# Fitting a nanobody to an HMG box

A surface that mixes hydrocarbon with charge poses a chemical problem: a binder must cover the nonpolar side chains without stranding charged ones away from water. Our target, an HMG box domain-containing protein from Stentor coeruleus, offers such a mixture on its helices and an adjoining loop.

Target sequence: MKAPKKPLSAFMIFSIEKRQDVAQEHPEFRANDILKTIALMWKNMSDDEKHVYNQLQKEGRQAYEQEIAVYNQKNMNANIRATNNQRGNDDDSDDYDAC

Starting nanobody: QVKLQESGGGLVQPGESLTLSCAVSVRLDSDYGYGWYRQAPGKQREMVASIISGYVKLYLDSVKGRFTVSRDNTKNTVKLQMNSLKPEDTAIYYCNADYIDGWIFPDYWGQGTQVTVSS

The predicted pose of the binder on its target:
């Protein structure tokens, strides 16, 4: 099981939403030019305009926190099972009723 | 390399529903955003819906409440449920995979599927 990906920032969410629009409006732009344009758009946005992206970031963080908790529990359980299997394998698969 | 193939387009009446499906040639990967764009004749291509990092969903304002994007990791598919379709939803719909942490262009795109909502 792969570790969950860290949540995106509000700016990253905005960037993903806007990159195609900027690229289409400026076909001559290279990736760095697109990034600069999006960064300027974000900087000039009001707090009210940014609010939707801050809310999406909070939702993503909550989902990540749930996923990382499950991942950590499964990783802990897998380590416990591996330790038990290793101990059992060392003692053979036969029962240990011997003293 | 990622290959994307759309299906489920067609001709429908206003108010009807349609489900688009996108088959992804590789296992769905949290490093990509998967989404749907559309392009009507004479207009620029626009994002309709996207799933980013597997849990953040973005929607075009005009489709919020009518369209739902989802993904199925076991079938490696991305779906767009389109309800209450309107003539202005008429477009070619493209599936897209965009590398989330990088500024990589071009993105991976499907060939598109036509959706037509007759008036």
């Amino acid at each position: 099981m792969k570790a969950p990906k860290k949540p995106l920032s509000a700016f990253m969410i905005f960037s993903i939403e806007k990159r195609q629009d900027v690229a289409q409006e400026h076909p001559e732009f290279r990736a760095n030019d697109i990034l600069k344009t999006i960064a300027l758009m974000w900087k000039n946005m009001s707090d009210d305009e940014k609010h939707v992206y801050n809310q999406l970031q909070k939702e993503g963080r909550q989902a990540y926190e749930q996923e990382i908790a499950v991942y950590n529990q499964k990783n802990m359980n897998a380590n416990i099972r591996a330790t038990n299997n290793q101990r059992g394998n060392d003692d053979d698969s036969d029962d240990y009723d011997a003293c | 390399q990622v290959k994307l193939q759309e299906s489920g387009g067609g001709l429908v009446q206003p108010g009807e529903s349609l489900t688009l499906s996108c088959a992804v040639s590789v296992r769905l990967d949290s490093d990509y955003g998967y989404g749907w764009y559309r392009q009507a004749p004479g207009k620029q291509r626009e994002m309709v819906a996207s799933i980013i990092s597997g849990y953040v969903k973005l929607y075009l304002d005009s489709v919020k409440g009518r369209f739902t994007v989802s993904r199925d990791n076991t079938k490696n598919t991305v779906k767009l449920q389109m309800n209450s379709l309107k003539p202005e939803d008429t477009a070619i719909y493209y599936c897209n995979a965009d590398y989330i942490d990088g500024w990589i262009f071009p993105d991976y795109w499907g060939q598109g599927t036509q959706v037509t909502v007759s008036s």

All structures and binding outcomes here come from computation, not measurement. Numbering is sequential along each chain, without an antibody scheme, and residues belong to the binder unless marked as the target's. Each mutant is compared with the parent sequence, the best design so far.

## Ser30Asn and Asp98Leu

Ser30 in CDR1 touches target Lys5, and Asp98 in CDR3 forms a salt bridge with target Arg19. I read this pair as a predicted gain for binding, and it is carried forward. Asn30 only grazes the lysine, while Leu98 lies against target Ile16 and Arg19. Added nonpolar contact may outweigh the lost bridge, though neither mutation is isolated.

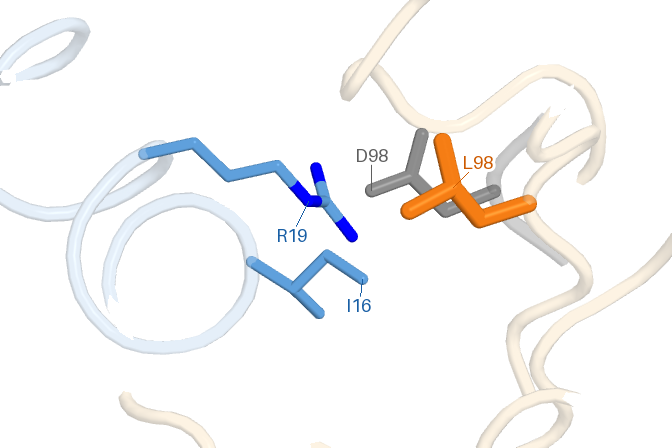
Asp98Leu beside target Ile16 and Arg19, with the old side chain gray, the new one orange and target residues blue. Throughout, dashed lines are the polar contacts of just the one model drawn; the text counts only contacts that most of the models share.

## Asn30Glu and Phe105Glu

Asn30 grazes target Lys5, and Phe105 in CDR3 rests on target Ala31. Relative to the parent sequence, the modeled interaction is far weaker. No reliable pose emerges. Losing an aromatic ring or adding two negative charges could be responsible.

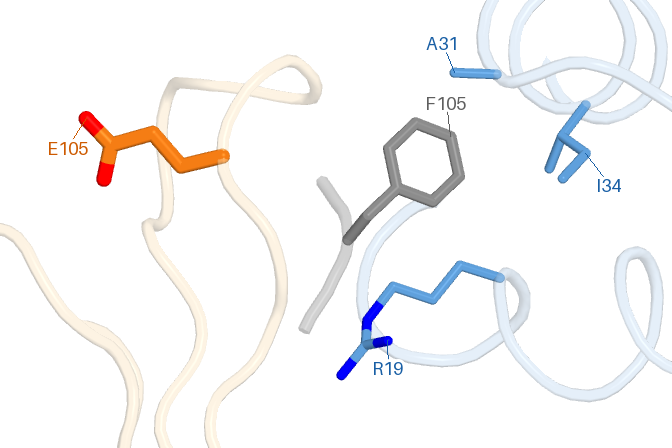
Phe105Glu laid onto the earlier pose, with target Arg19, Ala31 and Ile34.

## Ile52Thr

Ile52 in CDR2 sits against target Leu8 and Ile16. Change it to threonine, and the predicted hold becomes much looser. The binder cannot be placed with confidence. Threonine is also branched but is smaller and polar, suggesting that this patch needs hydrocarbon cover.

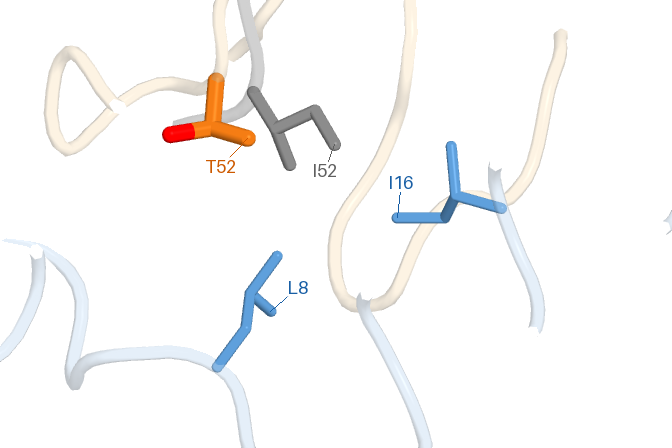
Ile52Thr laid onto the earlier pose, with target Leu8 and Ile16.

## Ile52Tyr and Tyr55Trp

Ile52 covers target Leu8 and Ile16, while nearby Tyr55 meets target Ala63, Tyr64 and Glu67. With both enlarged, computed affinity worsens greatly. The pose is uncertain, so crowding by either ring is only a guess.

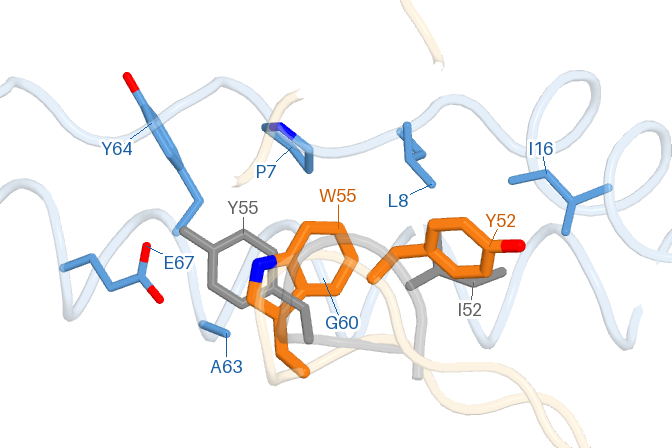
Ile52Tyr and Tyr55Trp among target Leu8, Ile16, Ala63, Tyr64 and Glu67.

## Leu58Ser

Leu58 in CDR2 contacts target Ile13 and Glu17. The serine mutant is expected to bind far worse than the parent sequence. It has no dependable pose, perhaps because serine is too short and polar to cover the isoleucine and the glutamate's carbon stem.

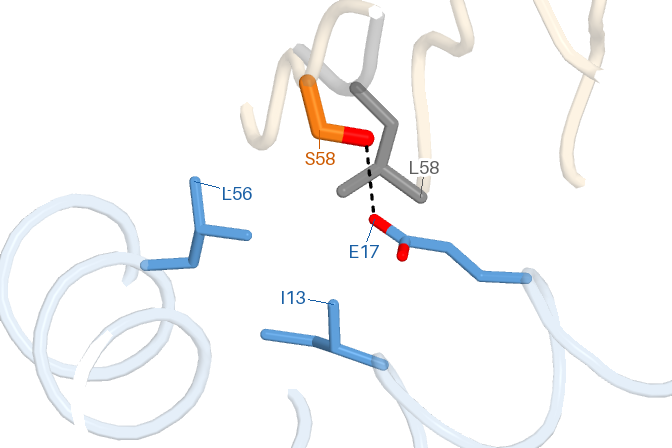
Leu58Ser with target Ile13, Glu17 and Leu56.

## Phe105Trp

Phe105 touches target Ala31. When tryptophan is modeled there, the complex is stabilized, and the mutation is kept. Trp105 merely brushes target Arg19, so the contacts do not explain the gain.

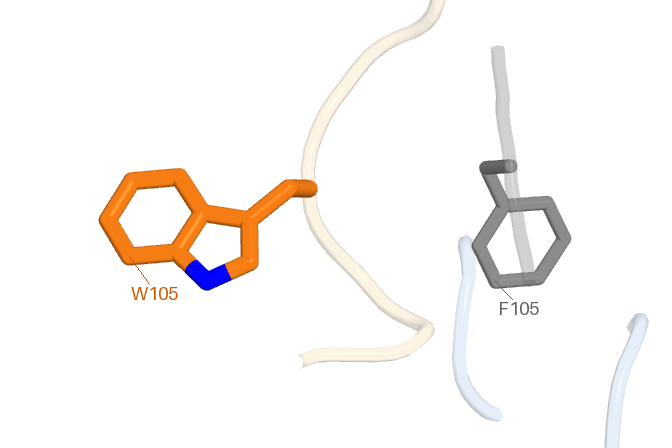
Phe105Trp, with the old binder laid onto the new pose.

## Asp31Val and Ser53Val

Asp31 in CDR1 forms a salt bridge with target Lys5, and Ser53 in CDR2 skims target Lys5 and Leu8. I read the prediction as a large loss for binding. Val53 meets the lysine, but the bridge disappears and the pose shifts, parting Leu98 from target Arg19 and Asp107 from target Gln20. The missing charge pair plausibly contributes.

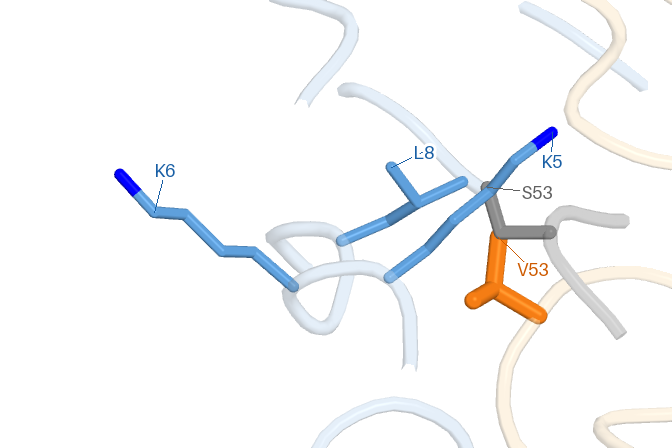
Ser53Val with target Lys5, Lys6 and Leu8.

## Ile52Leu and Gly54Tyr

Ile52 contacts target Leu8 and Ile16, whereas Gly54, also in CDR2, has no consistent partner. Relative to the parent sequence, the predicted interaction is stronger, and both mutations are retained.

The pose shifts, with Leu52 keeping the same partners. Tyr54 hydrogen-bonds to the backbone of target Lys5 and lies against target Lys5, Pro7, Gly60, Ala63, Tyr64 and Glu67. Its ring may fill space between loop and helix, although the credit belongs to the pair.

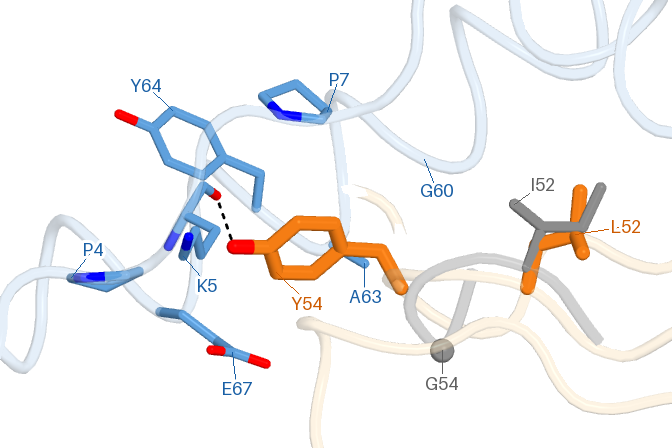
Gly54Tyr and Ile52Leu, with the old binder laid onto the new pose, near target Lys5, Pro7, Tyr64 and Glu67.

## Val56Met and Leu58Lys

In CDR2, Val56 touches target Ile13 and Leu56, and Leu58 touches target Ile13 and Glu17. Change both, and the computed hold is far looser. Lysine could in principle pair with the glutamate, but no trustworthy pose appears. Extra length or charge may suit this partly nonpolar patch poorly.

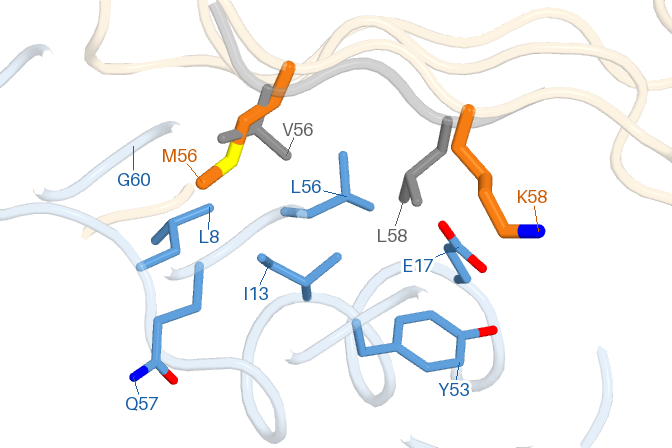
Val56Met and Leu58Lys with target Ile13, Glu17 and Leu56.

## Lys57Tyr and Trp105Asn

Lys57 in CDR2 skims target Leu56. Trp105 now lies along target Ser15, Ile16 and Arg19, with a backbone hydrogen bond to the arginine. With these mutations, predicted affinity worsens. Tyr57 remains peripheral and Asn105 scarcely reaches the arginine, so lost ring contact is the likelier cause.

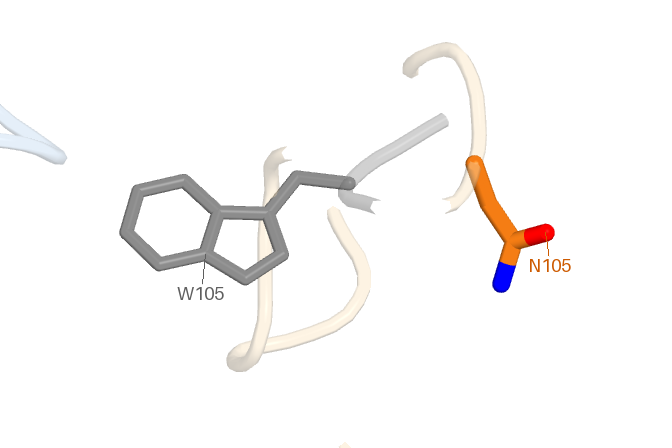
Trp105Asn, with the old binder laid onto the new pose.

## Gly33Ala and Lys57Thr

Gly33 in CDR1 makes no lasting contact, and Lys57 skims target Leu56. The mutant is expected to bind about the same, so the parent sequence stays. Ala33 reaches target Ile16, Thr57 remains marginal, and target Ile13 exchanges Val56 for Leu52. A new contact need not bring a benefit.

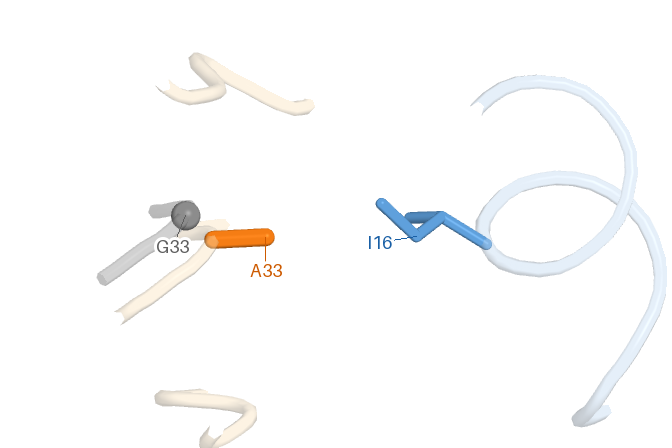
Gly33Ala beside target Ile16.

## Gly33Ala and Leu58Ile

Gly33 lacks a partner, while Leu58 meets target Ile13 and Glu17. When this pair is modeled, the complex is strongly destabilized. Ala33 again reaches target Ile16, but Ile58 keeps only the glutamate, and Ser53, Tyr54 and Val56 also lose contacts. Since the previous mutant tolerates Ala33, isoleucine's different branching may disturb this version of CDR2.

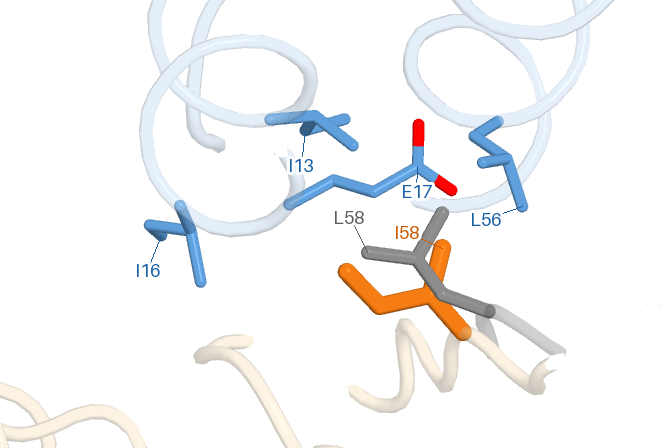
Leu58Ile with target Ile13, Ile16, Glu17 and Leu56.

## Tyr54His, Tyr99Glu, Asp101Ser and Trp105Phe

Tyr54 spans the target's loop and helix, and Trp105 covers target Ser15, Ile16 and Arg19. Elsewhere in CDR3, Tyr99 has no regular partner and Asp101 grazes target Lys5. I see a large predicted loss for binding. Shrinking two interface rings may matter, but without a credible pose the four mutations cannot be disentangled.

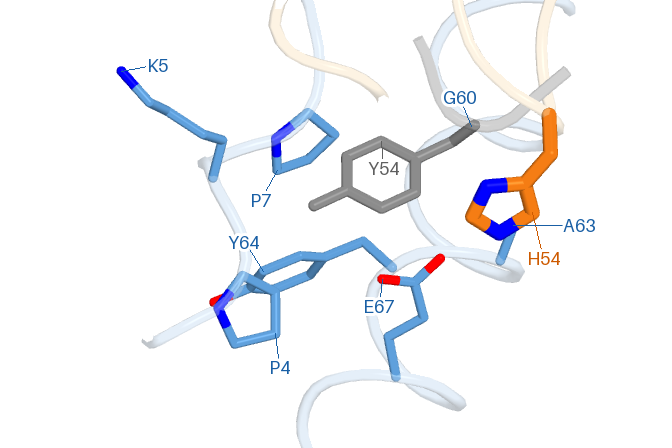
Tyr54His laid onto the earlier pose, near target Lys5, Pro7, Tyr64 and Glu67.

## Asp31Leu, Tyr54Ile, Leu58Asp and Ile100Leu

Asp31 pairs with target Lys2 and Lys5, Tyr54 bonds to the latter's backbone, and Leu58 meets target Ile13 and Glu17. Ile100 in CDR3 covers target Leu8 and Ile16. Relative to the parent sequence, the computed interaction is much weaker. No convincing pose results. Lost polar bonds and repulsion between Asp58 and target Glu17 are possible causes.

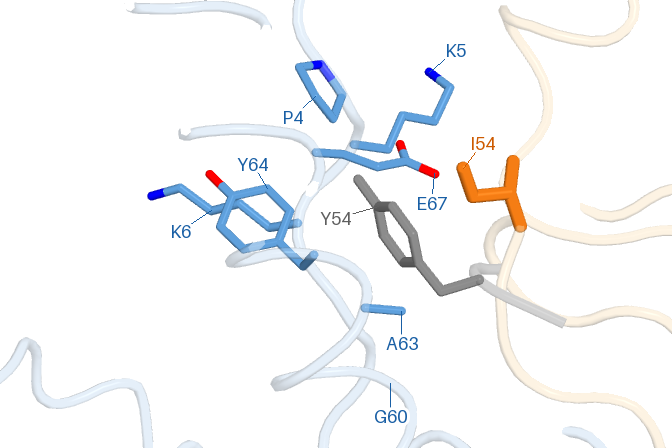
Tyr54Ile near target Lys5, Ala63, Tyr64 and Glu67.

## Ser53Pro, Leu58Ile, Ile100Leu and Pro106Gln

Ser53 touches target Leu8, Leu58 meets target Ile13 and Glu17, and Ile100 covers target Leu8 and Ile16. Pro106 in CDR3 has no stable contact. Change all four, and the predicted hold tightens, making this the parent sequence.

Pro53 and Leu100 keep their predecessors' partners, Ile58 retains only the glutamate, and Gln106 stays unengaged. Leu52 picks up target Ile13 and Trp103 gains target Phe11 and Met12, though Trp105 loses its backbone hydrogen bond. Leu58Ile fares badly alongside Gly33Ala, so its effect seems to depend on context. Adding one proline and removing another may reshape the loops.

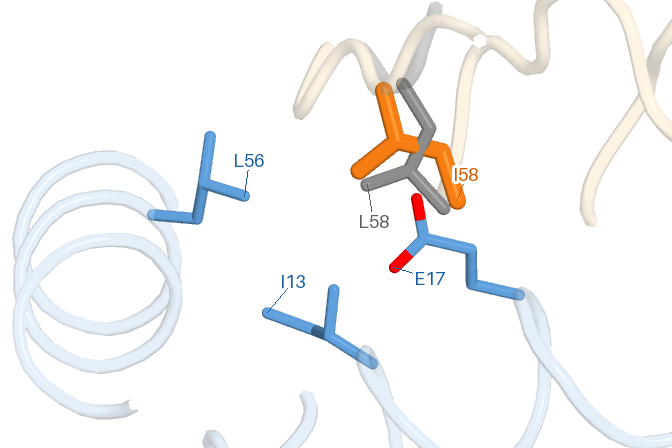
Leu58Ile with target Ile13, Glu17 and Leu56.

## Asp31Tyr, Leu52Met, Tyr54Gln and Asp107Gln

Asp31 pairs with target Lys2 and Lys5, and Asp107 in CDR3 with target Arg19. Leu52 covers target Leu8, Ile13 and Ile16, while Tyr54 spans loop and helix. With these mutations, modeled affinity falls sharply.

Tyr31, Gln54 and Gln107 all form hydrogen bonds, but the salt bridges vanish, Met52 misses target Ile13 and Gln54 misses target Pro7. Neutral hydrogen bonds apparently cannot repay those losses.

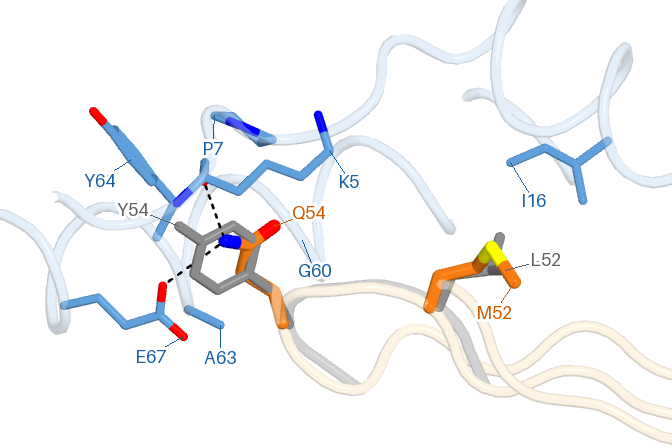
Tyr54Gln and Leu52Met with target Lys5, Pro7, Ile16, Tyr64 and Glu67.

## Leu52Ile and Tyr54Ala

Leu52 covers target Leu8, Ile13 and Ile16, and Tyr54 reaches from target Lys5 across to target Glu67. This mutant is expected to bind far worse than the parent sequence. Ile52 loses target Leu8, and Ala54 touches only target Pro7. Removing the ring and its hydrogen bond probably matters most, although that change is not tested alone.

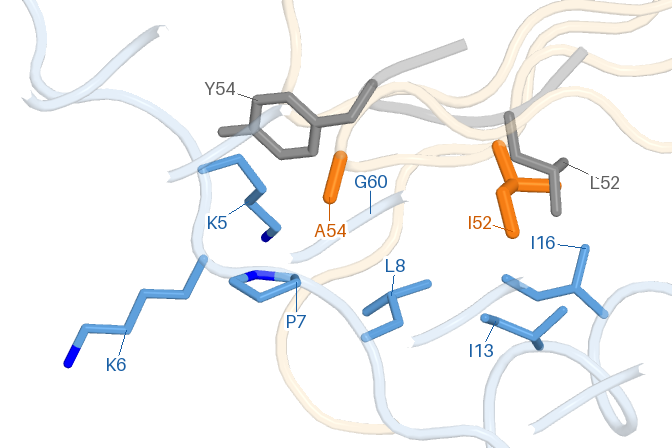
Tyr54Ala and Leu52Ile with target Lys5, Pro7, Leu8, Ile13 and Ile16.

## Asp31Ala

Asp31 forms salt bridges with target Lys2 and Lys5. When alanine is modeled there, the complex is greatly destabilized. Ala31 hardly reaches target Lys5, Asn30 loses a hydrogen bond to target Glu67, and nonpolar contacts rearrange. This single mutation supports the inference that the target's basic loop needs an acidic partner.

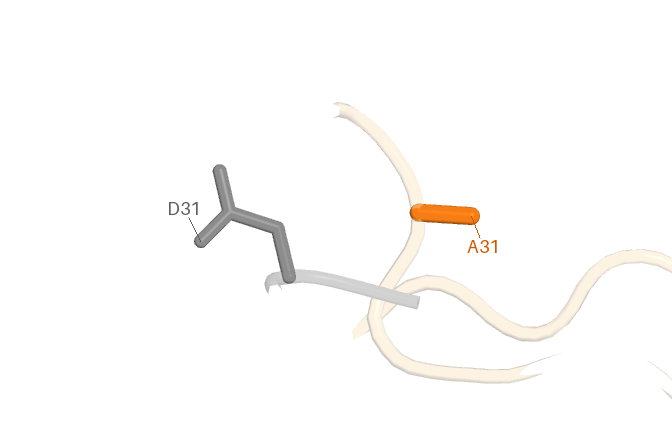
Asp31Ala, with the old binder laid onto the new pose.

## What the target asks of a binder

The best design combines Ser30Asn, Ile52Leu, Ser53Pro, Gly54Tyr, Leu58Ile, Asp98Leu, Ile100Leu, Phe105Trp and Pro106Gln. It is predicted to bind far better than the starting nanobody, with a confidently modeled interface.

Final sequence: QVKLQESGGGLVQPGESLTLSCAVSVRLDNDYGYGWYRQAPGKQREMVASILPYYVKIYLDSVKGRFTVSRDNTKNTVKLQMNSLKPEDTAIYYCNALYLDGWIWQDYWGQGTQVTVSS

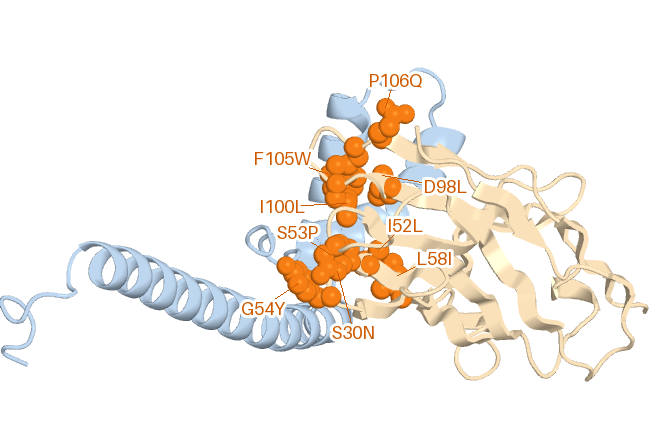
The final complex, with the target pale blue, the binder pale orange and side chains that differ from the start as orange spheres.

The predictions favor an aliphatic center, with binder positions 52, 98 and 100 together covering target Leu8, Ile13 and Ile16. Beside it, position 58 suits leucine or isoleucine, depending on the surrounding sequence. Large aromatics flank this center: Tyr54 sits between the target's loop and helix, while Trp103 and Trp105 lie around target Ser15. Acids complete the interface, with Asp31 facing target Lys2 and Lys5 and the less well tested Asp107 facing target Arg19.

The predictions disfavor neutralizing Asp31, putting small polar residues at 52 or 58, and combinations that shrink the rings at 54 or 105 or place a charge at 58.